User: The target is 50S ribosomal protein L9 from Mycoplasmatota, possibly a single domain of it.

Target sequence: MKKLKSEIDGKKVTLGIQIGQDGKLFGAVTTKQIVEAFEQVHHILIDKKKVELSSDINSVGIYTATVQLHKDIKAQFEVHIIEK

Starting nanobody, numbered sequentially along the chain: QVQLAETGGGLVQPGGARTLSCAASESVSSLVGVGWYRQAPGKPRELVAEIFSKGLIFYGDSLKGRFTISRDNAANTVNLQMNNLAPEDTALYYCNAVTWVGGVAMQYWGQGTQVTVSS

This is the structural model for those sequences.
């Protein structure tokens, strides 16, 4: 678990989303989309049920995802949300 | 495959300034985004600044407005202007590029350039 933590910590993923006419996200950004992007970019499988976000994703910006790998072991990566 | 090359590192006195440049093997205007990250010994890599093709710019929280990122399409570089440098800015600075590959935002990294601010 400590090796997996070191492979995840400090990594990032970038997701492009569509912005509605009122400046808000068109649709939801889900934990599933985030872990799928992480796997495609970094080739590391993450259980979406073990992921918490720093806040709800409702605009472009930088968010932190925390992964519970074990009772006492957490990893963090960045989620960068940009307009597609 | 995007290749990135960083230049401009070196030794700097406190309060000094320095510009880092990232040259890319593809047009920097065609990449989704290009950014600068840094890693000090014993610390995780952290975002310094990132500029996207549509003009969005992200800066790291710890920079206090001292750093400016810009894209120079004529030179095909993304530049980081660093002002009022302090010893805590000592780190290996990496260029990072993001581009769409099959609908996925894939990333590419340079080898890094060292900036050392004397105490």
């Amino acid at each position: 678990m400590k090796k997996l933590k070191s492979e995840i910590d400090g990594k990032k993923v970038t997701l492009g989303i569509q912005i509605g006419q009122d400046g808000k996200l068109f649709g939801a950004v889900t934990t599933k989309q985030i872990v799928e992007a992480f796997e495609q970019v970094h080739h590391i499988l993450i259980d979406k049920k073990k992921v918490e976000l720093s806040s709800d994703i409702n605009s472009v910006g930088i968010y932190t995802a925390t992964v519970q790998l074990h009772k006492d072991i957490k990893a963090q990566f960045e989620v960068h949300i940009i307009e597609k | 495959q995007v290749q990135l090359a960083e230049t401009g590192g070196g030794l700097v006195q406190p309060g000094g300034a320095r510009t880092l440049s990232c040259a890319a093997s593809e047009s920097v205007s065609s990449l989704v985004g290009v950014g600068w990250y840094r890693q000090a010994p014993g610390k995780p890599r952290e975002l310094v600044a990132e500029i996207f093709s549509k003009g969005l710019i992200f800066y790291g929280d710890s920079l206090k407005g001292r750093f400016t990122i810009s894209r120079d399409n004529a030179a095909n570089t993304v530049n980081l202007q660093m002002n009022n440098l302090a010893p805590e800015d000592t780190a290996l600075y990496y260029c990072n590029a993001v581009t769409w590959v099959g609908g996925v935002a894939m990333q590419y990294w340079g080898q890094g350039t060292q900036v050392t601010v004397s105490s």

Model: All structures and outcomes here come from computational prediction, with no binding measured.

User: The first step is Val32 to Ile in the binder's CDR1, where valine only grazes target Ile82. What verdict would you give it?

Model: Neutral; predicted binding is flat, so the starting design remains the baseline. Isoleucine grazes Ile82 too, and its extra carbon seems to add nothing useful.

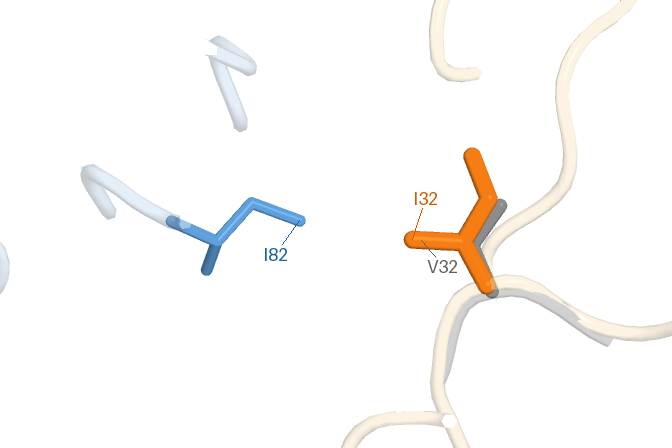
Val32 to Ile beside target Ile82, with the old side chain gray, the new one orange and target residues blue. The close-ups each come from a single predicted structure, whose polar contacts are dashed; the discussion ignores those that don't recur across predictions.

User: How would Val32 to Thr, at that same light contact, change engagement with the target?

Model: It strengthens predicted engagement, and Thr32 joins the baseline. Threonine still only brushes target Ile82, so the contacts don't explain the gain. It resembles valine in shape but carries a hydroxyl, which may suit a position at the edge of the interface.

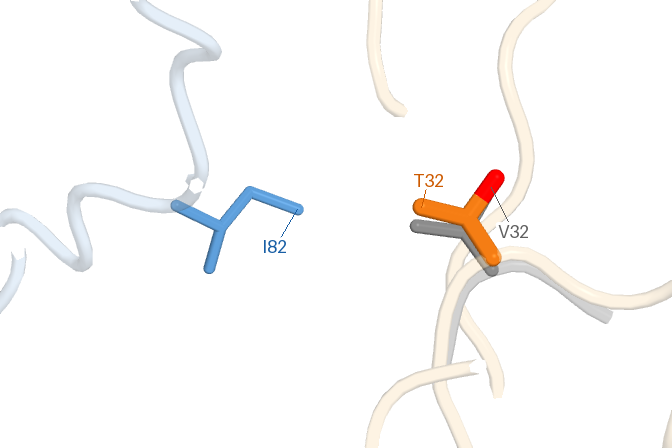
Val32 to Thr, shown with target Ile82.

User: Binder Lys54 in CDR2 hydrogen bonds to the backbone of target Lys84. Would Lys54 to Asn bind any differently from the baseline?

Model: Yes, more weakly, by prediction, so lysine stays. Asparagine loses that bond and just skims target Glu83, although binder Leu47 gains contact with target His80. The shorter side chain probably cannot reach the backbone of Lys84.

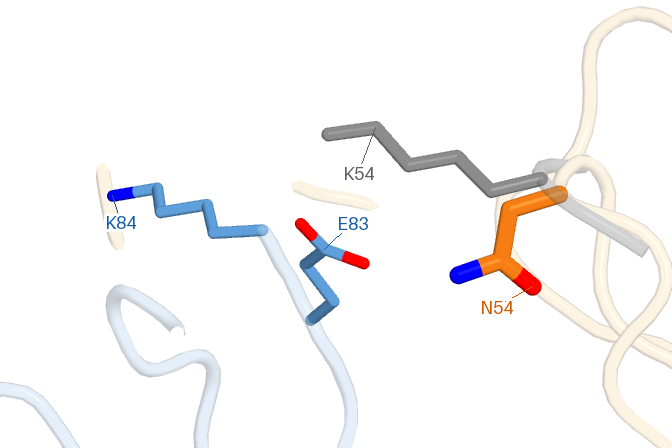
Lys54 to Asn, shown with target Glu83 and Lys84.

User: Binder Trp100 in CDR3 rests against target Leu15, Gly16, Ile82 and Lys84. Would a Trp100 to Tyr variant outcompete the baseline?

Model: Yes, the prediction suggests it would, and Tyr100 is carried forward alongside Thr32. Tyrosine only lightly touches target Gly16, Ile82 and Lys84, but binder Lys54 now lies against target Glu83, and binder Val98 against target Thr14. The smaller ring may let those other residues settle closer.

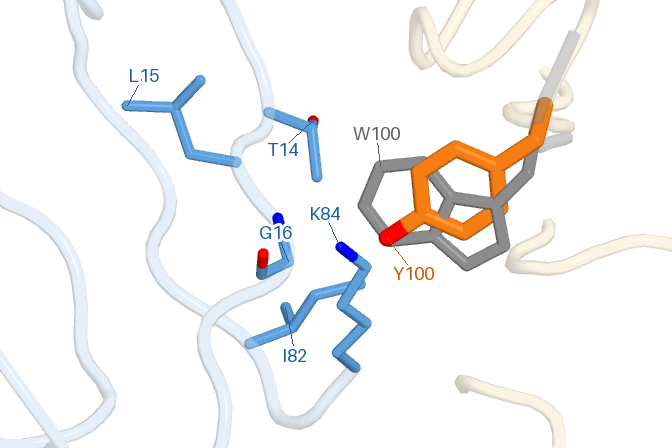
Trp100 to Tyr, shown with target Thr14, Leu15, Gly16, Ile82 and Lys84.

User: Binder Phe52 in CDR2 sits against target Ile82. What is your verdict on Phe52 to Trp?

Model: Unfavourable; predicted binding goes down sharply, and the baseline stands. The variant has no reliable docked position from which to read contacts. Tryptophan's double ring may be too bulky for the space beside Ile82.

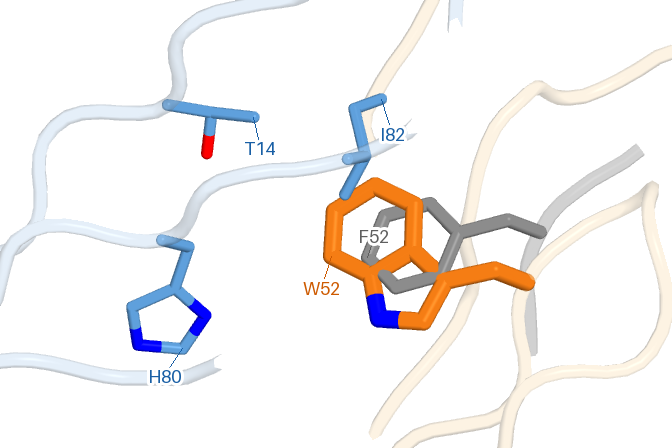
Phe52 to Trp, shown with target Thr14, His80 and Ile82.

User: Binder Lys54 now lies along target Glu83 and Lys84 and keeps its backbone hydrogen bond. How would Lys54 to Ser change engagement?

Model: It greatly weakens modelled engagement, so the mutation is dropped. No convincing complex emerges. Serine, like asparagine, is short and uncharged, which suggests that lysine's reach matters, and perhaps its positive charge near the acidic Glu83.

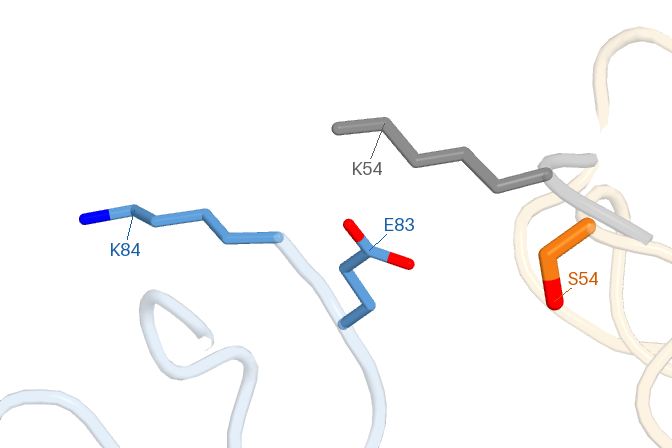
Lys54 to Ser, shown with target Glu83 and Lys84.

User: Binder Val98 in CDR3 nestles against target Thr14. Would Val98 to Tyr bind any differently?

Model: Yes, it is predicted to bind far more weakly, and valine stays. The binder's placement becomes uncertain. Thr14 lies on a strand, and a large ring there could plausibly hold the binder away from that surface.

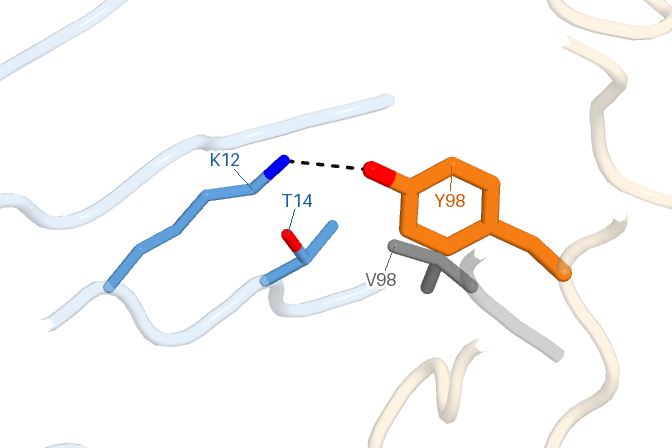
Val98 to Tyr, shown with target Lys12 and Thr14.

User: Would Phe52 to Gly, at the binder's contact with target Ile82, outcompete the baseline?

Model: No, it is expected to lose by a wide margin, and Phe52 remains. The prediction cannot settle on a binding arrangement. Glycine removes the whole side chain, probably leaving a gap over the hydrophobic Ile82 and making the binder's backbone more flexible.

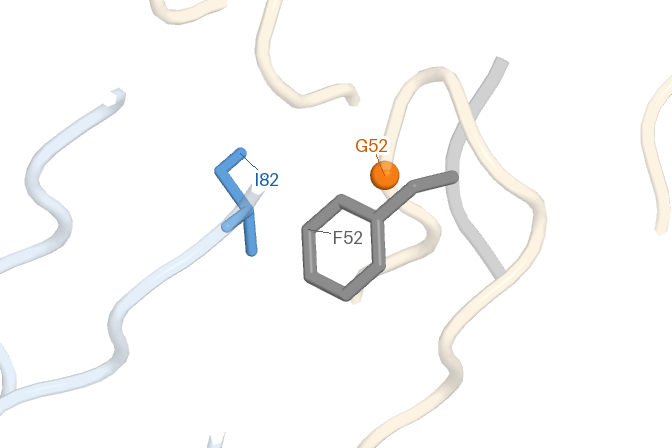
Phe52 to Gly, shown with target Ile82.

User: Binder Tyr100 makes only glancing contact with target Gly16, Ile82 and Lys84. What verdict does Tyr100 to Gln get?

Model: Unfavourable; computed binding falls steeply, so Tyr100 is kept. No dependable pose is found, a larger effect than such light contacts can explain. An aromatic ring may help shape CDR3 or cover this patch in a way that flexible, polar glutamine cannot.

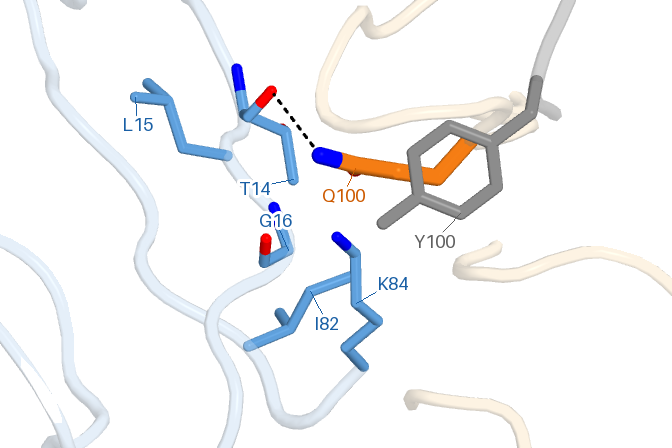
Tyr100 to Gln, shown with target Thr14, Leu15, Gly16, Ile82 and Lys84.

User: Binder Phe58 in CDR2 covers target Gly61, Ile62 and Ile82. How would Phe58 to Ser affect engagement?

Model: It weakens predicted engagement severely, and the baseline is unchanged. The binder no longer docks convincingly. A glycine between isoleucines offers a nonpolar surface that a flat ring can approach closely, and serine is likely too small and polar to cover it.

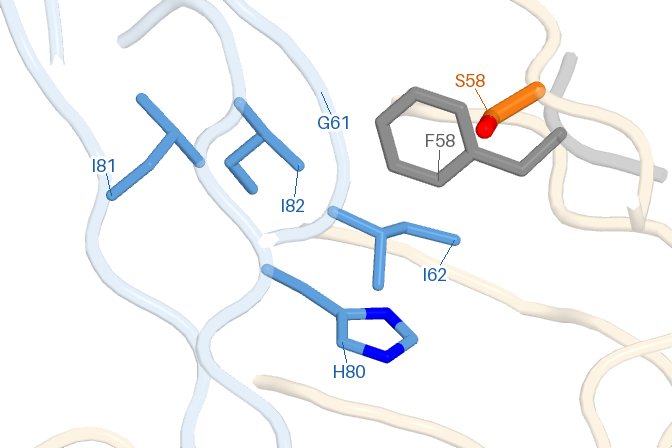
Phe58 to Ser, shown with target Gly61, Ile62, His80, Ile81 and Ile82.

User: Binder Phe52 still leans on target Ile82. Would Phe52 to Tyr bind any differently from the baseline?

Model: No, essentially no differently in the prediction, so the baseline keeps phenylalanine. Tyrosine rests on Ile82 in the same way. The six-membered ring seems to be what counts, with the hydroxyl tolerated but bringing no evident benefit.

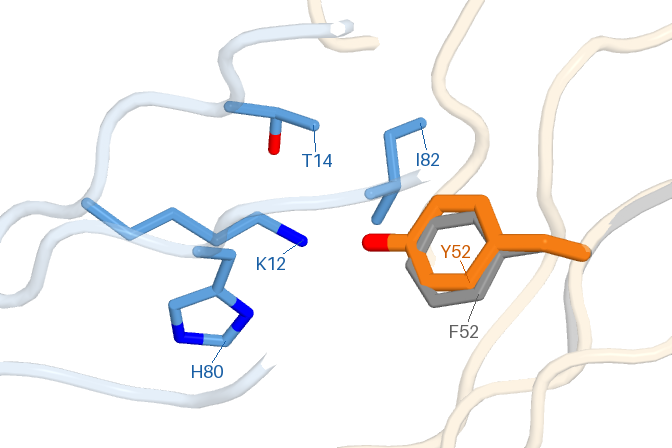
Phe52 to Tyr, shown with target Lys12, Thr14, His80 and Ile82.

User: Would Val98 to Ala, where the binder meets target Thr14, outcompete the baseline?

Model: No, it is predicted to lose heavily, and it is not adopted. The binder shifts, putting Ala98 against target Ile82. Binder Glu50 loses its salt bridge to target Lys12, binder Lys54 its bond to the target Lys84 backbone, and binder Leu56 its contact with Ile82. Since tyrosine also fares badly, valine may be a spacer of just the size to keep these contacts aligned.

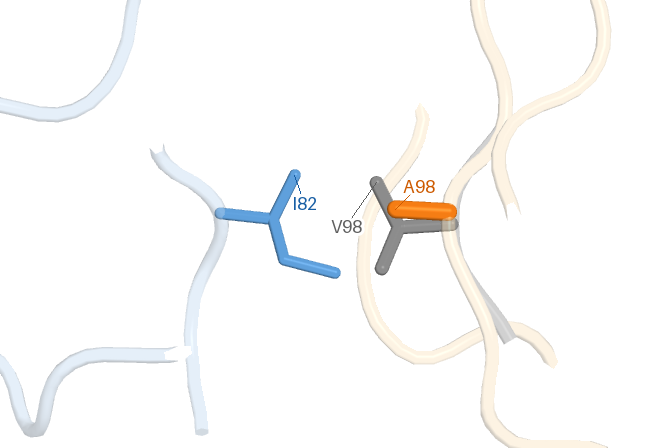
Val98 to Ala, shown with target Ile82, with the old binder laid onto the new pose.

User: Binder Met106 in CDR3 lies against Val41 on a target helix. What verdict would you give Met106 to Val?

Model: Unfavourable; modelled binding goes down, and methionine stays. The new valine makes no consistent contact with the target, though binder Phe58 picks up target His80. Both side chains are hydrophobic, so the likely difference is methionine's longer, more flexible reach toward Val41.

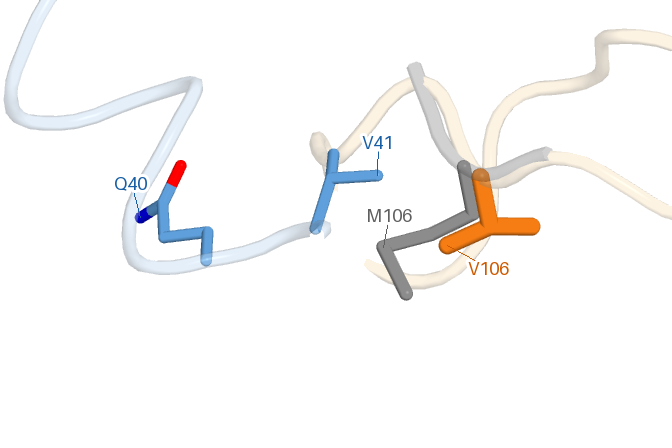
Met106 to Val, shown with target Gln40 and Val41.

User: Binder Asn96, at the base of CDR3, hydrogen bonds to target Lys12. How would Asn96 to Trp change engagement?

Model: Predicted engagement becomes much weaker, so Asn96 is retained. There is no trustworthy model of the bound variant. Tryptophan lacks the amide oxygen that can accept a bond from lysine, and it probably crowds a site where binder Tyr37, Glu50 and Gln107 also meet Lys12.

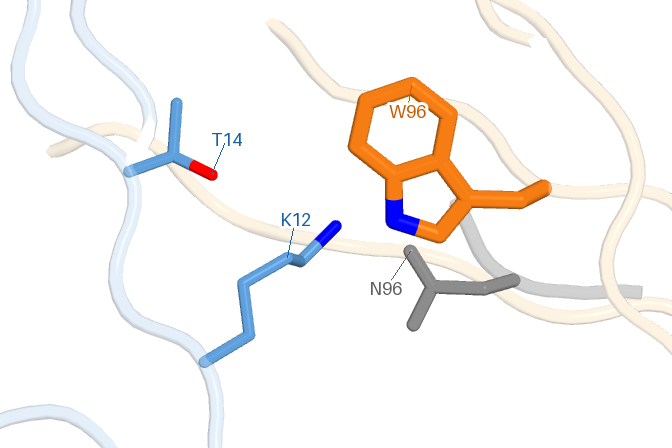
Asn96 to Trp, shown with target Lys12 and Thr14.

User: Would Tyr100 to Thr bind any differently, at the binder position that skims target Gly16, Ile82 and Lys84?

Model: Yes, far more weakly according to the prediction, and the baseline holds. The binding mode is left unresolved. Threonine keeps a hydroxyl but loses the ring, so, taken with glutamine, it suggests that a polar group cannot stand in for an aromatic side chain here.

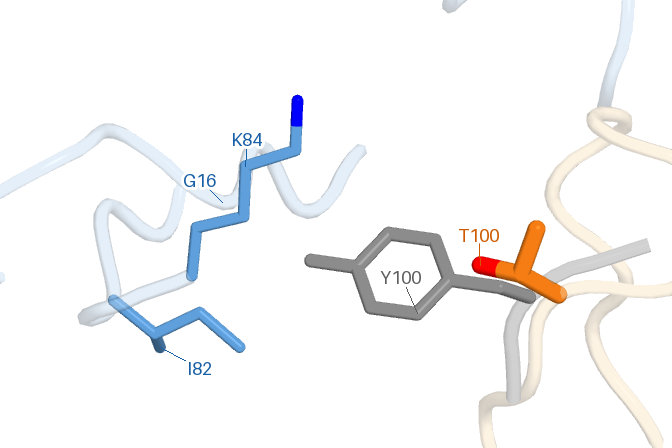
Tyr100 to Thr, shown with target Gly16, Ile82 and Lys84, with the variant laid onto the earlier design's pose.

User: Binder Val98 still sits on target Thr14. Would a Val98 to His variant outcompete the baseline?

Model: No, it is expected to lose badly, so valine remains. The binder takes a different pose, with His98 against target Ile82 and Glu83 and hydrogen bonded to the Glu83 backbone. That new bond belongs to a poorer overall arrangement. Histidine, like tyrosine, probably does not fit the space that valine fills.

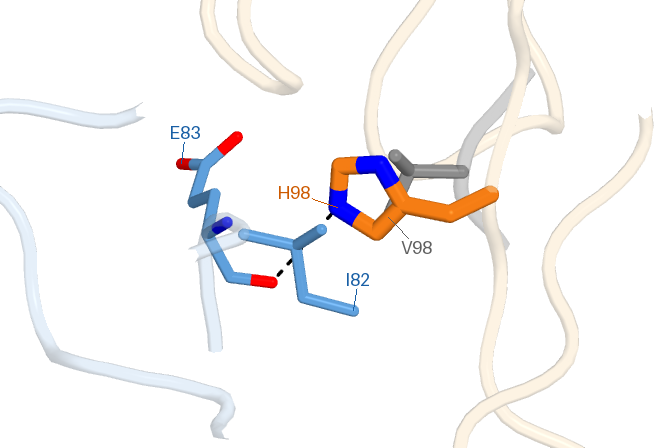
Val98 to His, shown with target Ile82 and Glu83, with the old binder laid onto the new pose.

User: Binder Leu56 in CDR2 contacts target Val60 and Ile82. What is the verdict on Leu56 to Val?

Model: Unfavourable; predicted binding drops, and leucine is kept. Valine has no lasting contact with the target. It is a carbon shorter and branches nearer the backbone, so it likely falls short of this hydrophobic patch.

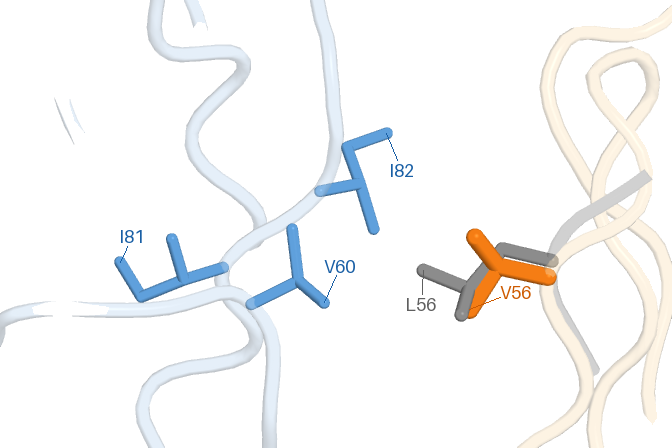
Leu56 to Val, shown with target Val60, Ile81 and Ile82.

User: How would Phe52 to Leu, at the binder's contact with target Ile82, change engagement?

Model: It weakens computed engagement drastically, and Phe52 stays. No credible docking is found, so hydrophobicity alone appears insufficient. With tyrosine tolerated and tryptophan and glycine not, this position seems to need a flat ring of about phenylalanine's size.

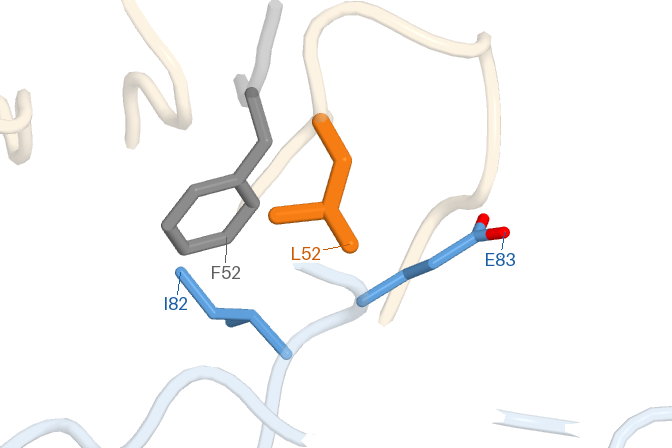
Phe52 to Leu, shown with target Ile82 and Glu83.

User: Which design is best overall?

Model: The baseline carrying Val32 to Thr and Trp100 to Tyr. It is predicted to bind far better than the starting nanobody, though its modelled interface carries only moderate confidence.

Final sequence: QVQLAETGGGLVQPGGARTLSCAASESVSSLTGVGWYRQAPGKPRELVAEIFSKGLIFYGDSLKGRFTISRDNAANTVNLQMNNLAPEDTALYYCNAVTYVGGVAMQYWGQGTQVTVSS

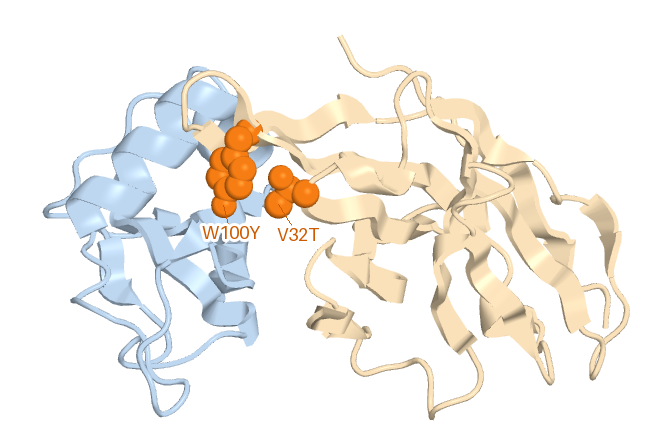
The whole final complex, with the target pale blue, the binder pale orange and the side chains changed from the start, Thr32 and Tyr100, as orange spheres.

User: What does this target want from a binder?

Model: The predictions favor covering the nonpolar patch of target Val60, Gly61, Ile62 and Ile82 with well-sized side chains from CDR2. That means phenylalanine or tyrosine at binder position 52, leucine's reach at 56 and a ring like phenylalanine's at 58. Nearby, a long lysine at 54 reaches target Glu83 and the Lys84 backbone.

They also favor polar partners around target Lys12: a salt bridge from binder Glu50, which also bonds to target His80, and hydrogen bonds from binder Tyr37, Asn96 and Gln107. Of these, only Asn96 is probed by a mutation. Elsewhere in CDR3, compact Val98 suits target Thr14 and the longer Met106 suits target Val41, while binder Val104 and Ala105 add untested contacts with target Gln40 and Thr14. At the rim, threonine is preferred at binder position 32 and tyrosine at 100, although both touch the target only lightly.

The predictions argue against extra bulk at 96 and 98, tryptophan at 52, shorter side chains at 54, 56, 98 and 106, and giving up the aromatic ring at 52, 58 or 100.